Side-chain preferences of a minibinder against a MIP18 family-like protein

The starting design is a 65-residue minibinder with two helices, and it rests mainly by its second helix on the loops and short helical stretches of a MIP18 family-like domain-containing protein from Actinomycetes. All structures and binding outcomes here are predictions, with no measured affinities behind them.

Target sequence: MSEYEEDRQDQVEAEEQNSATFEAPGAERPEQSEEDLAKASDVEEYMRDVIDPELGINVVDLGLVYDIYIINGNEAHIDMTLTSPACPLTDVIEDQARTAVVGNGITEKLSINWVWMPPWGPHMITEEGRAQLQALGFAV

Starting binder: SMDEIIAIMEEILRIMQEEFDYFDERYENGEGDPEELEEILYMLEMGYDLFFSKYIHIKAKRRRQ

Predicted complex (target, then binder):
């Protein structure tokens, strides 16, 4: 029964450079090179052209974009959420995102993964997004 | 009316923030069980976020009417 103790000791290794050593199932995020990180930053900037149709505020300032990473150097993967889970607006937002990112040549492809966790809340909204919501009369 | 419901939701959000601040102060002052207070604060934050999301949706929909 000492095998359990030895297996646990083998789990104590470098954590920093090997994010791919995730032990949780379903870790799908590829490692990002410096070039990938620069592309992801550009994608985020162009995603500011994507407008939530209900609020008229861009999705980045609303805190709806949870993650952006690059796949194979030419595809933008975006984890996003919505304010409502049964929203028919996903097609509208995806169309805007494809225009903003693929249409402007930032990447050749784009995929959006719609997620519900963590739940969207006010701490995710940027200072600019908060100012715009306050101007519209929202309690933020 | 929906305007009255929205006003009530705004009051609820305000109260939840006040309750969060109350428990957070107790936690910072070492009053009570720190593990219990951490769980309460986590639950209040999660509940606030979910309620806030619903509030935004309802008010945005009302403004378009």

In the middle of the interface, binder Phe52 and Ile56 cover a hydrophobic patch formed by target Leu55, Trp120, Pro122, Ile125, Phe138 and Val140. On one side, binder Met46, Tyr48, Asp49 and Ser53 follow the target segment from Pro119 to Pro122. On the other, binder Tyr55, Lys59 and Arg63 hydrogen bond to the target backbone between Leu136 and Ala139, while binder His57 and Arg64 engage target Glu54. Each mutant is built on, and compared with, the best design so far, which I call the template.

Ser53Gln is predicted to stabilize the complex. On the second helix, serine lies against target Trp120 and hydrogen bonds to the backbone of target Thr83. Glutamine keeps that packing but bonds to the backbone of Trp120 itself, so its extra reach may let one side chain hold the tryptophan in both ways. This mutant becomes the template.

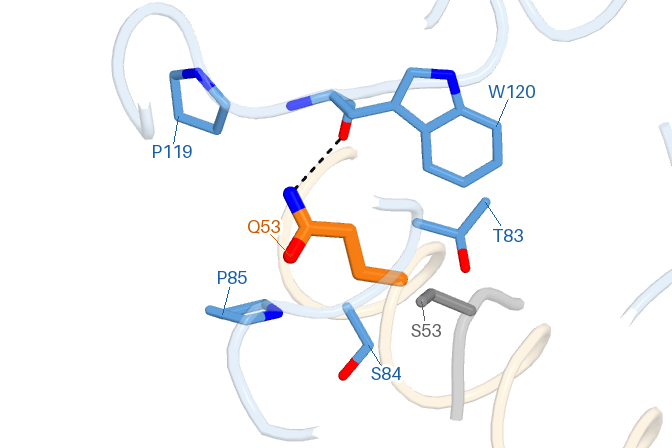
Ser53Gln near target Thr83 and Trp120, with the old side chain in gray, the new one in orange and target residues in blue. These views use one predicted model apiece and draw its polar contacts as dashes; the discussion ignores those that don't recur across predictions.

Phe20Tyr brings a large predicted loss. The phenylalanine, on the first helix, sits against target Tyr4, and the mutant has no reliable bound arrangement. The added hydroxyl could be costly to bury, though there are no new contacts to check that against.

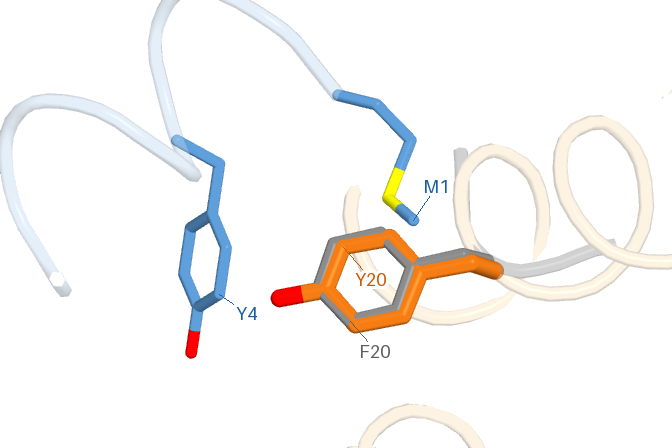
Phe20Tyr overlaid on the template's pose, beside target Met1 and Tyr4.

With Glu45Tyr, computed binding goes down sharply. This second-helix glutamate contacts target Tyr4 and forms a salt bridge with target Arg8. Tyrosine removes the charge and adds a bulky ring, either of which might explain why the mutant cannot be placed with confidence.

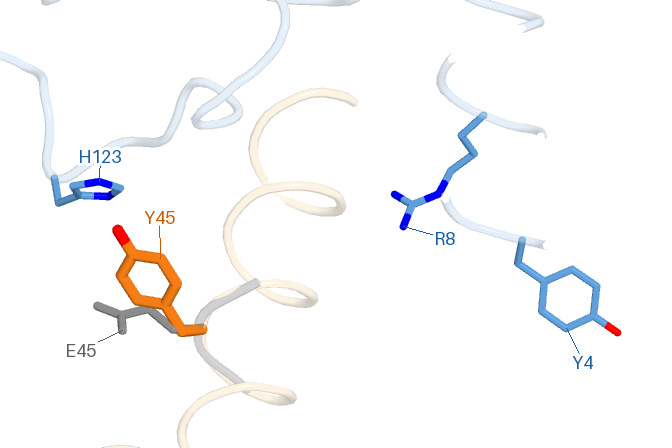
Glu45Tyr with target Tyr4, Arg8 and His123.

Gln17Glu/Leu50Met is predicted to be very damaging. In the template, Gln17 on the first helix only grazes target Met1, and Leu50 on the second just reaches target Pro119. The mutant's position is uncertain. Such light contacts do not explain the loss, and neither mutation can be singled out.

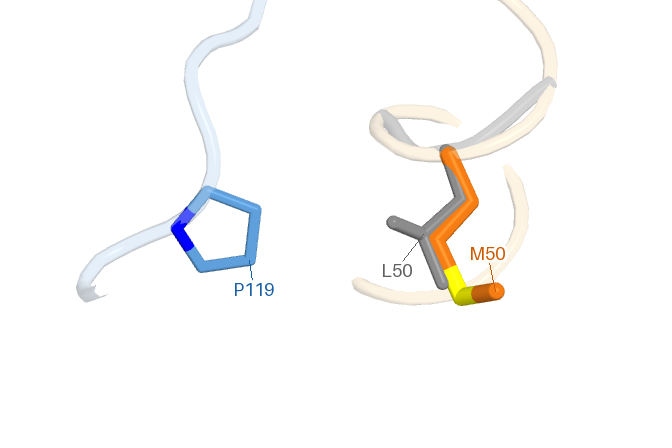
Leu50Met superimposed on the template's pose, next to target Pro119.

Arg63Gly is predicted to destabilize the complex. Near the end of the second helix, arginine lies across target Leu136 and Phe138 and hydrogen bonds to the Leu136 backbone. Glycine makes no lasting contact. It probably leaves those hydrophobic side chains uncovered, and may also let the helix end fray.

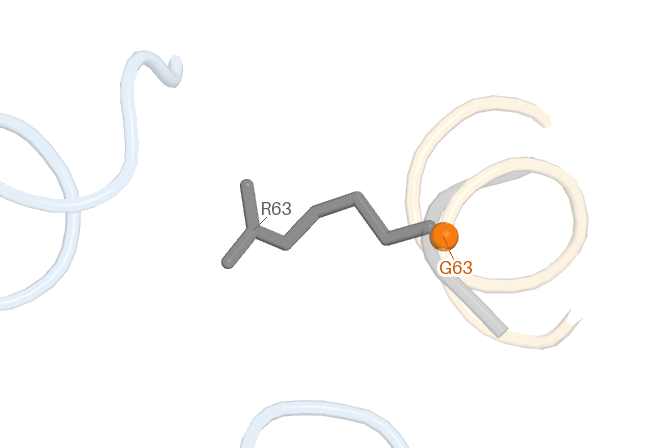
Arg63Gly, with the template binder laid onto the mutant's pose and no target residue near enough to draw.

Asp21Met/Ala60Val gives a steep predicted loss. Asp21, on the first helix, has no persistent target partner, whereas Ala60, on the second, sits against target Glu54. No dependable pose emerges for the mutant. Valine is bulkier than alanine and less suited to a helix, and methionine adds a potentially exposed hydrophobic group, so either could be responsible.

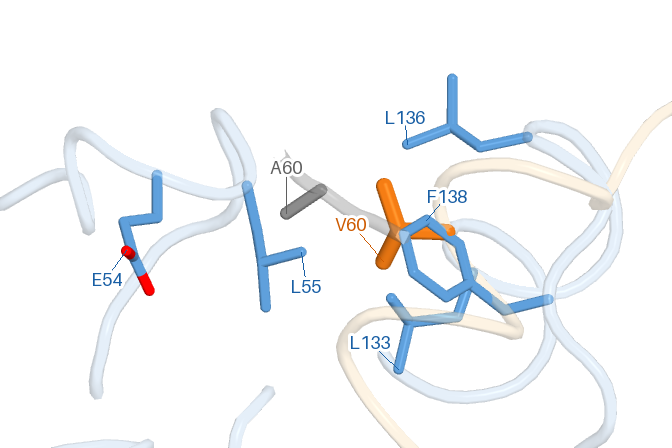
Ala60Val overlaid on the template's pose, among target Glu54, Leu55 and Phe138.

Gln53Ile/Arg63Met is predicted to be tolerated, with essentially no change. Isoleucine still touches target Trp120 and methionine still covers target Leu136 and Phe138, but neither can make the old backbone hydrogen bond. Neighbors adjust: binder His57 gains a hydrogen bond to target Thr83, for example, while binder Phe52 loses contact with target Trp120. Retained packing and new contacts may offset the losses. The template still carries Ser53Gln alone.

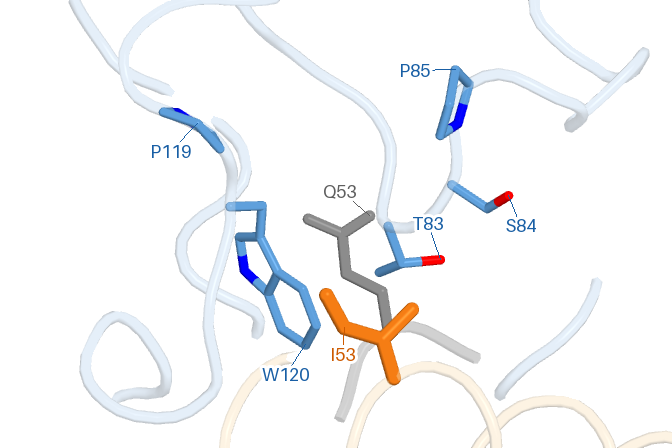
Gln53Ile beside target Thr83, Pro119 and Trp120.

With Tyr48Asn/Gln53Leu, computed binding falls a long way. Asparagine takes away the ring that rests on target Pro122, and leucine cannot hydrogen bond to the backbone of target Trp120. The mutant has no trustworthy pose. Weakening neighboring holds on one target segment is a plausible cause, but their shares cannot be separated.

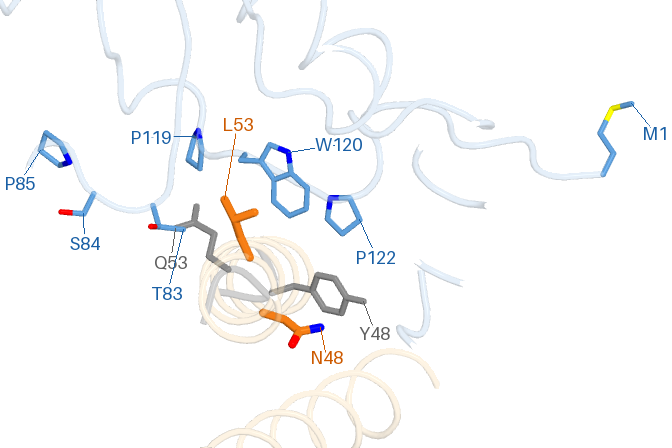
Tyr48Asn/Gln53Leu with target Thr83, Trp120 and Pro122.

His57Trp is a predicted loss. In this template, the histidine only brushes target Glu54 and Ser84. Tryptophan settles against Ser84 and no longer touches Glu54, which suggests that a large indole is a poor match for this polar edge of the site.

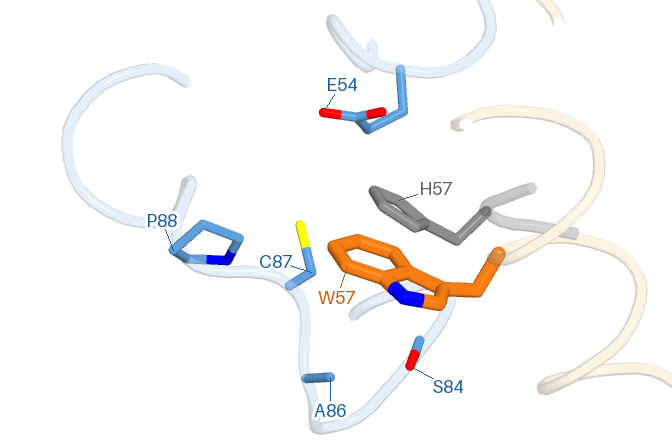
His57Trp near target Glu54, Ser84 and Pro88.

Asp49Asn is a predicted gain. Aspartate forms a salt bridge with target Arg8 and touches target Gly121. Asparagine gives up the salt bridge, hydrogen bonds to the backbone of target Pro119, and fits against target Trp120 and Gly121. The side chains are almost the same size, but the amide can donate a hydrogen bond to a backbone carbonyl, which a carboxylate cannot. That is the likely advantage, and Asn49 joins Gln53 in the template.

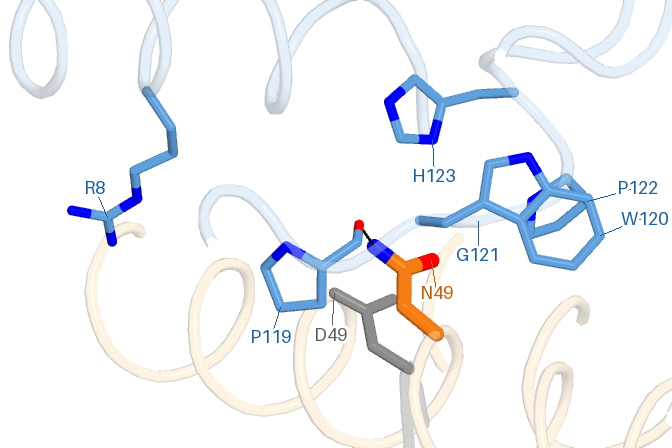
Asp49Asn with target Arg8 and the segment from Pro119 to His123.

Tyr48Ile/Arg63Leu is predicted to be advantageous. Isoleucine takes over the contact with target Pro122. Leucine stays on target Phe138 but gives up arginine's interactions with target Leu136, and binder Asn49 gains packing against target Pro119. Compact hydrophobic side chains appear sufficient for these nonpolar surfaces, although the gain belongs to the pair. Both mutations are carried forward.

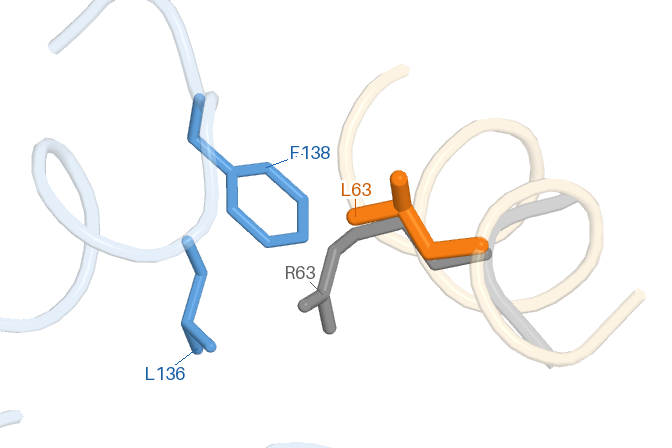
Arg63Leu beside target Leu136 and Phe138.

Gln53Leu/His57Gln is predicted to destabilize the complex greatly. Binder Leu53 touches target Thr83 and Trp120 without the backbone hydrogen bond, and binder Gln57 bonds to target Asp52, whereas histidine bonds to target Glu54. The binder shifts, losing its Ile48 contact with target Pro122 and its Asn49 bond to target Pro119. The new contacts apparently fail to repay those lost in the move.

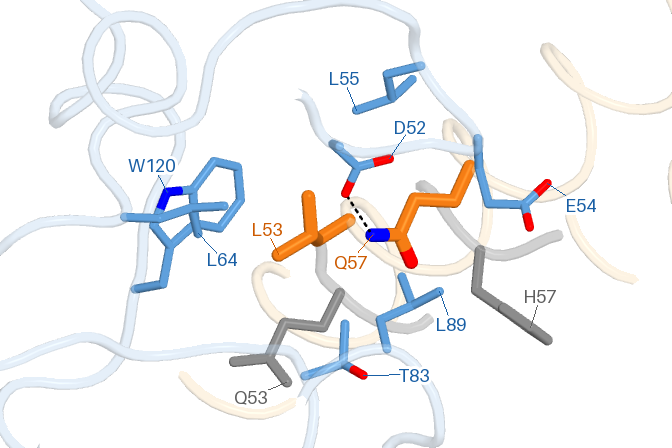
Gln53Leu/His57Gln among target Asp52, Glu54, Thr83 and Trp120.

For Tyr42Met/Gln53Phe, computed binding drops heavily. Tyr42, on the second helix, has no stable target contact, and methionine there only skims target Tyr4. Binder Phe53 reaches target Leu64, Thr83 and Trp120 but lacks the hydrogen bond. Again the binder moves, taking its Glu10 away from target Ala139 and its Ile48 away from target Pro122. The ring may be too large for the original fit, though a role for Met42 cannot be excluded.

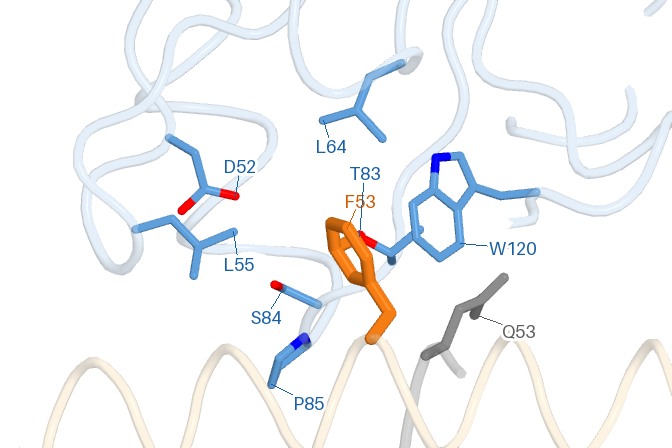
Gln53Phe with target Leu64, Thr83 and Trp120.

Glu45Leu is predicted to be severely damaging. In the current template the glutamate makes only glancing contact with target Met1, Glu5 and His123, yet the mutant lacks a well-defined pose. The earlier salt bridge to target Arg8 is absent from this template, so it cannot explain both substitutions at position 45. A broader preference for a charged side chain at this rim would fit both.

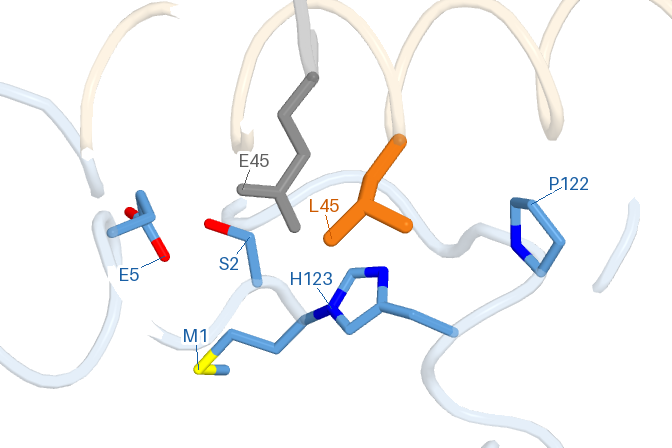
Glu45Leu placed on the template's pose, near target Met1, Glu5 and His123.

Asn49Glu is predicted to destabilize the complex strongly. Glutamate still lies against target Pro119, Trp120 and Gly121 and also reaches target His123, but asparagine's hydrogen bond to the Pro119 backbone is gone. Like the original aspartate, it has no side-chain hydrogen to donate to a carbonyl, which suggests that the donor matters more here than extra packing. The template keeps Asn49.

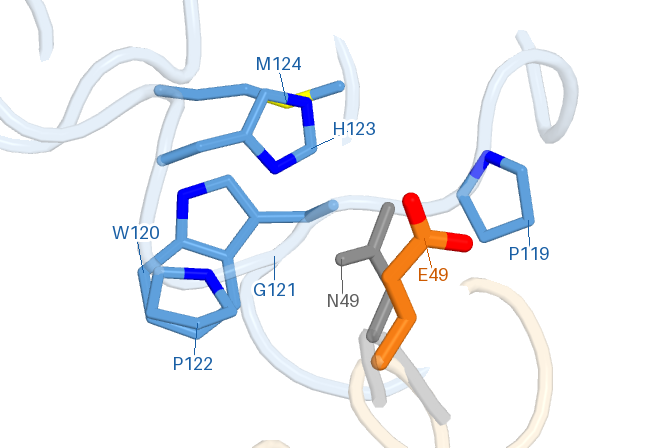
Asn49Glu beside target Pro119, Trp120, Gly121 and His123.

Glu19Ile leads to a large predicted loss. This first-helix glutamate has no consistent contact with the target, and the mutant cannot be positioned reliably. The contacts offer no explanation, though an effect on the binder's own helix or surface charge is possible.

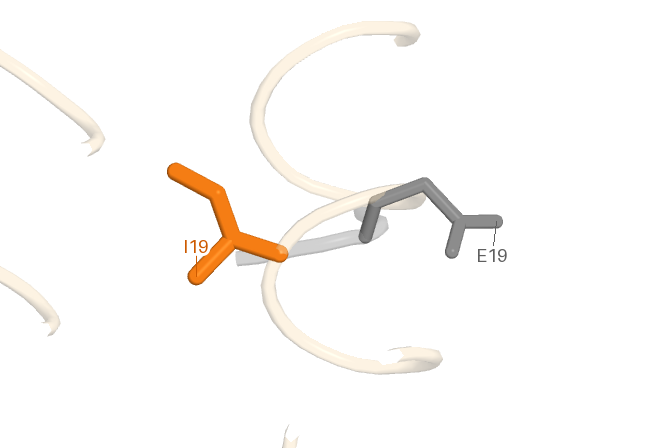
Glu19Ile overlaid on the template's pose, with no target residue close enough to draw.

Tyr27Lys leaves computed binding about where it is. The tyrosine, on the first helix, leans on target Tyr4. Lysine finds no regular partner, and binder Leu41 also loses touch with Tyr4, so these peripheral contacts seem dispensable. The template keeps Tyr27.

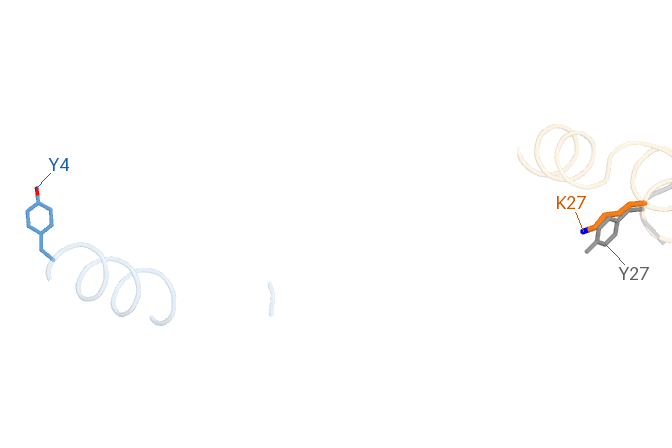
Tyr27Lys next to target Tyr4.

The best design overall is Tyr48Ile/Asp49Asn/Ser53Gln/Arg63Leu. It has a confidently modelled interface and is predicted to bind far better than the start.

Final binder: SMDEIIAIMEEILRIMQEEFDYFDERYENGEGDPEELEEILYMLEMGINLFFQKYIHIKAKRLRQ

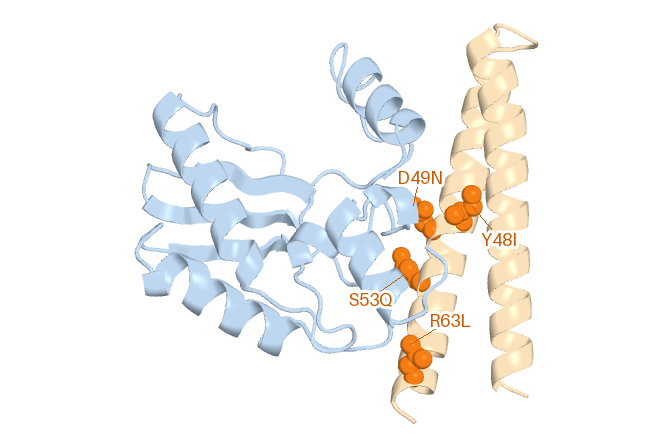
The whole final complex, with the target in pale blue, the binder in pale orange and side chains that differ from the start as orange spheres.

For this target, the predictions favor a helix with a hydrophobic center and polar side chains that reach the target backbone. Binder Phe52 and Ile56 supply that center, with Tyr55 and Lys59 bonding to the loop around target Phe138, although none of them is varied here. The clearest preferences are for neutral amides: Asn49 for the backbone of target Pro119, and Gln53 for that of target Trp120. Binder positions 48 and 63 appear to need nonpolar surface against target Pro122 and Phe138, which isoleucine and leucine provide together. Binder His57 is best retained near target Glu54.

The predictions argue against an acid at binder position 49, tryptophan at 57 and glycine at 63. Leucine or phenylalanine at 53 and valine at 60 also look risky, while isoleucine at 53 is tolerated, but all of that evidence comes from paired mutations. The predictions also favor keeping binder Glu19, Phe20 and Glu45, where single substitutions cause large predicted losses even though these residues lie outside the center of the interface.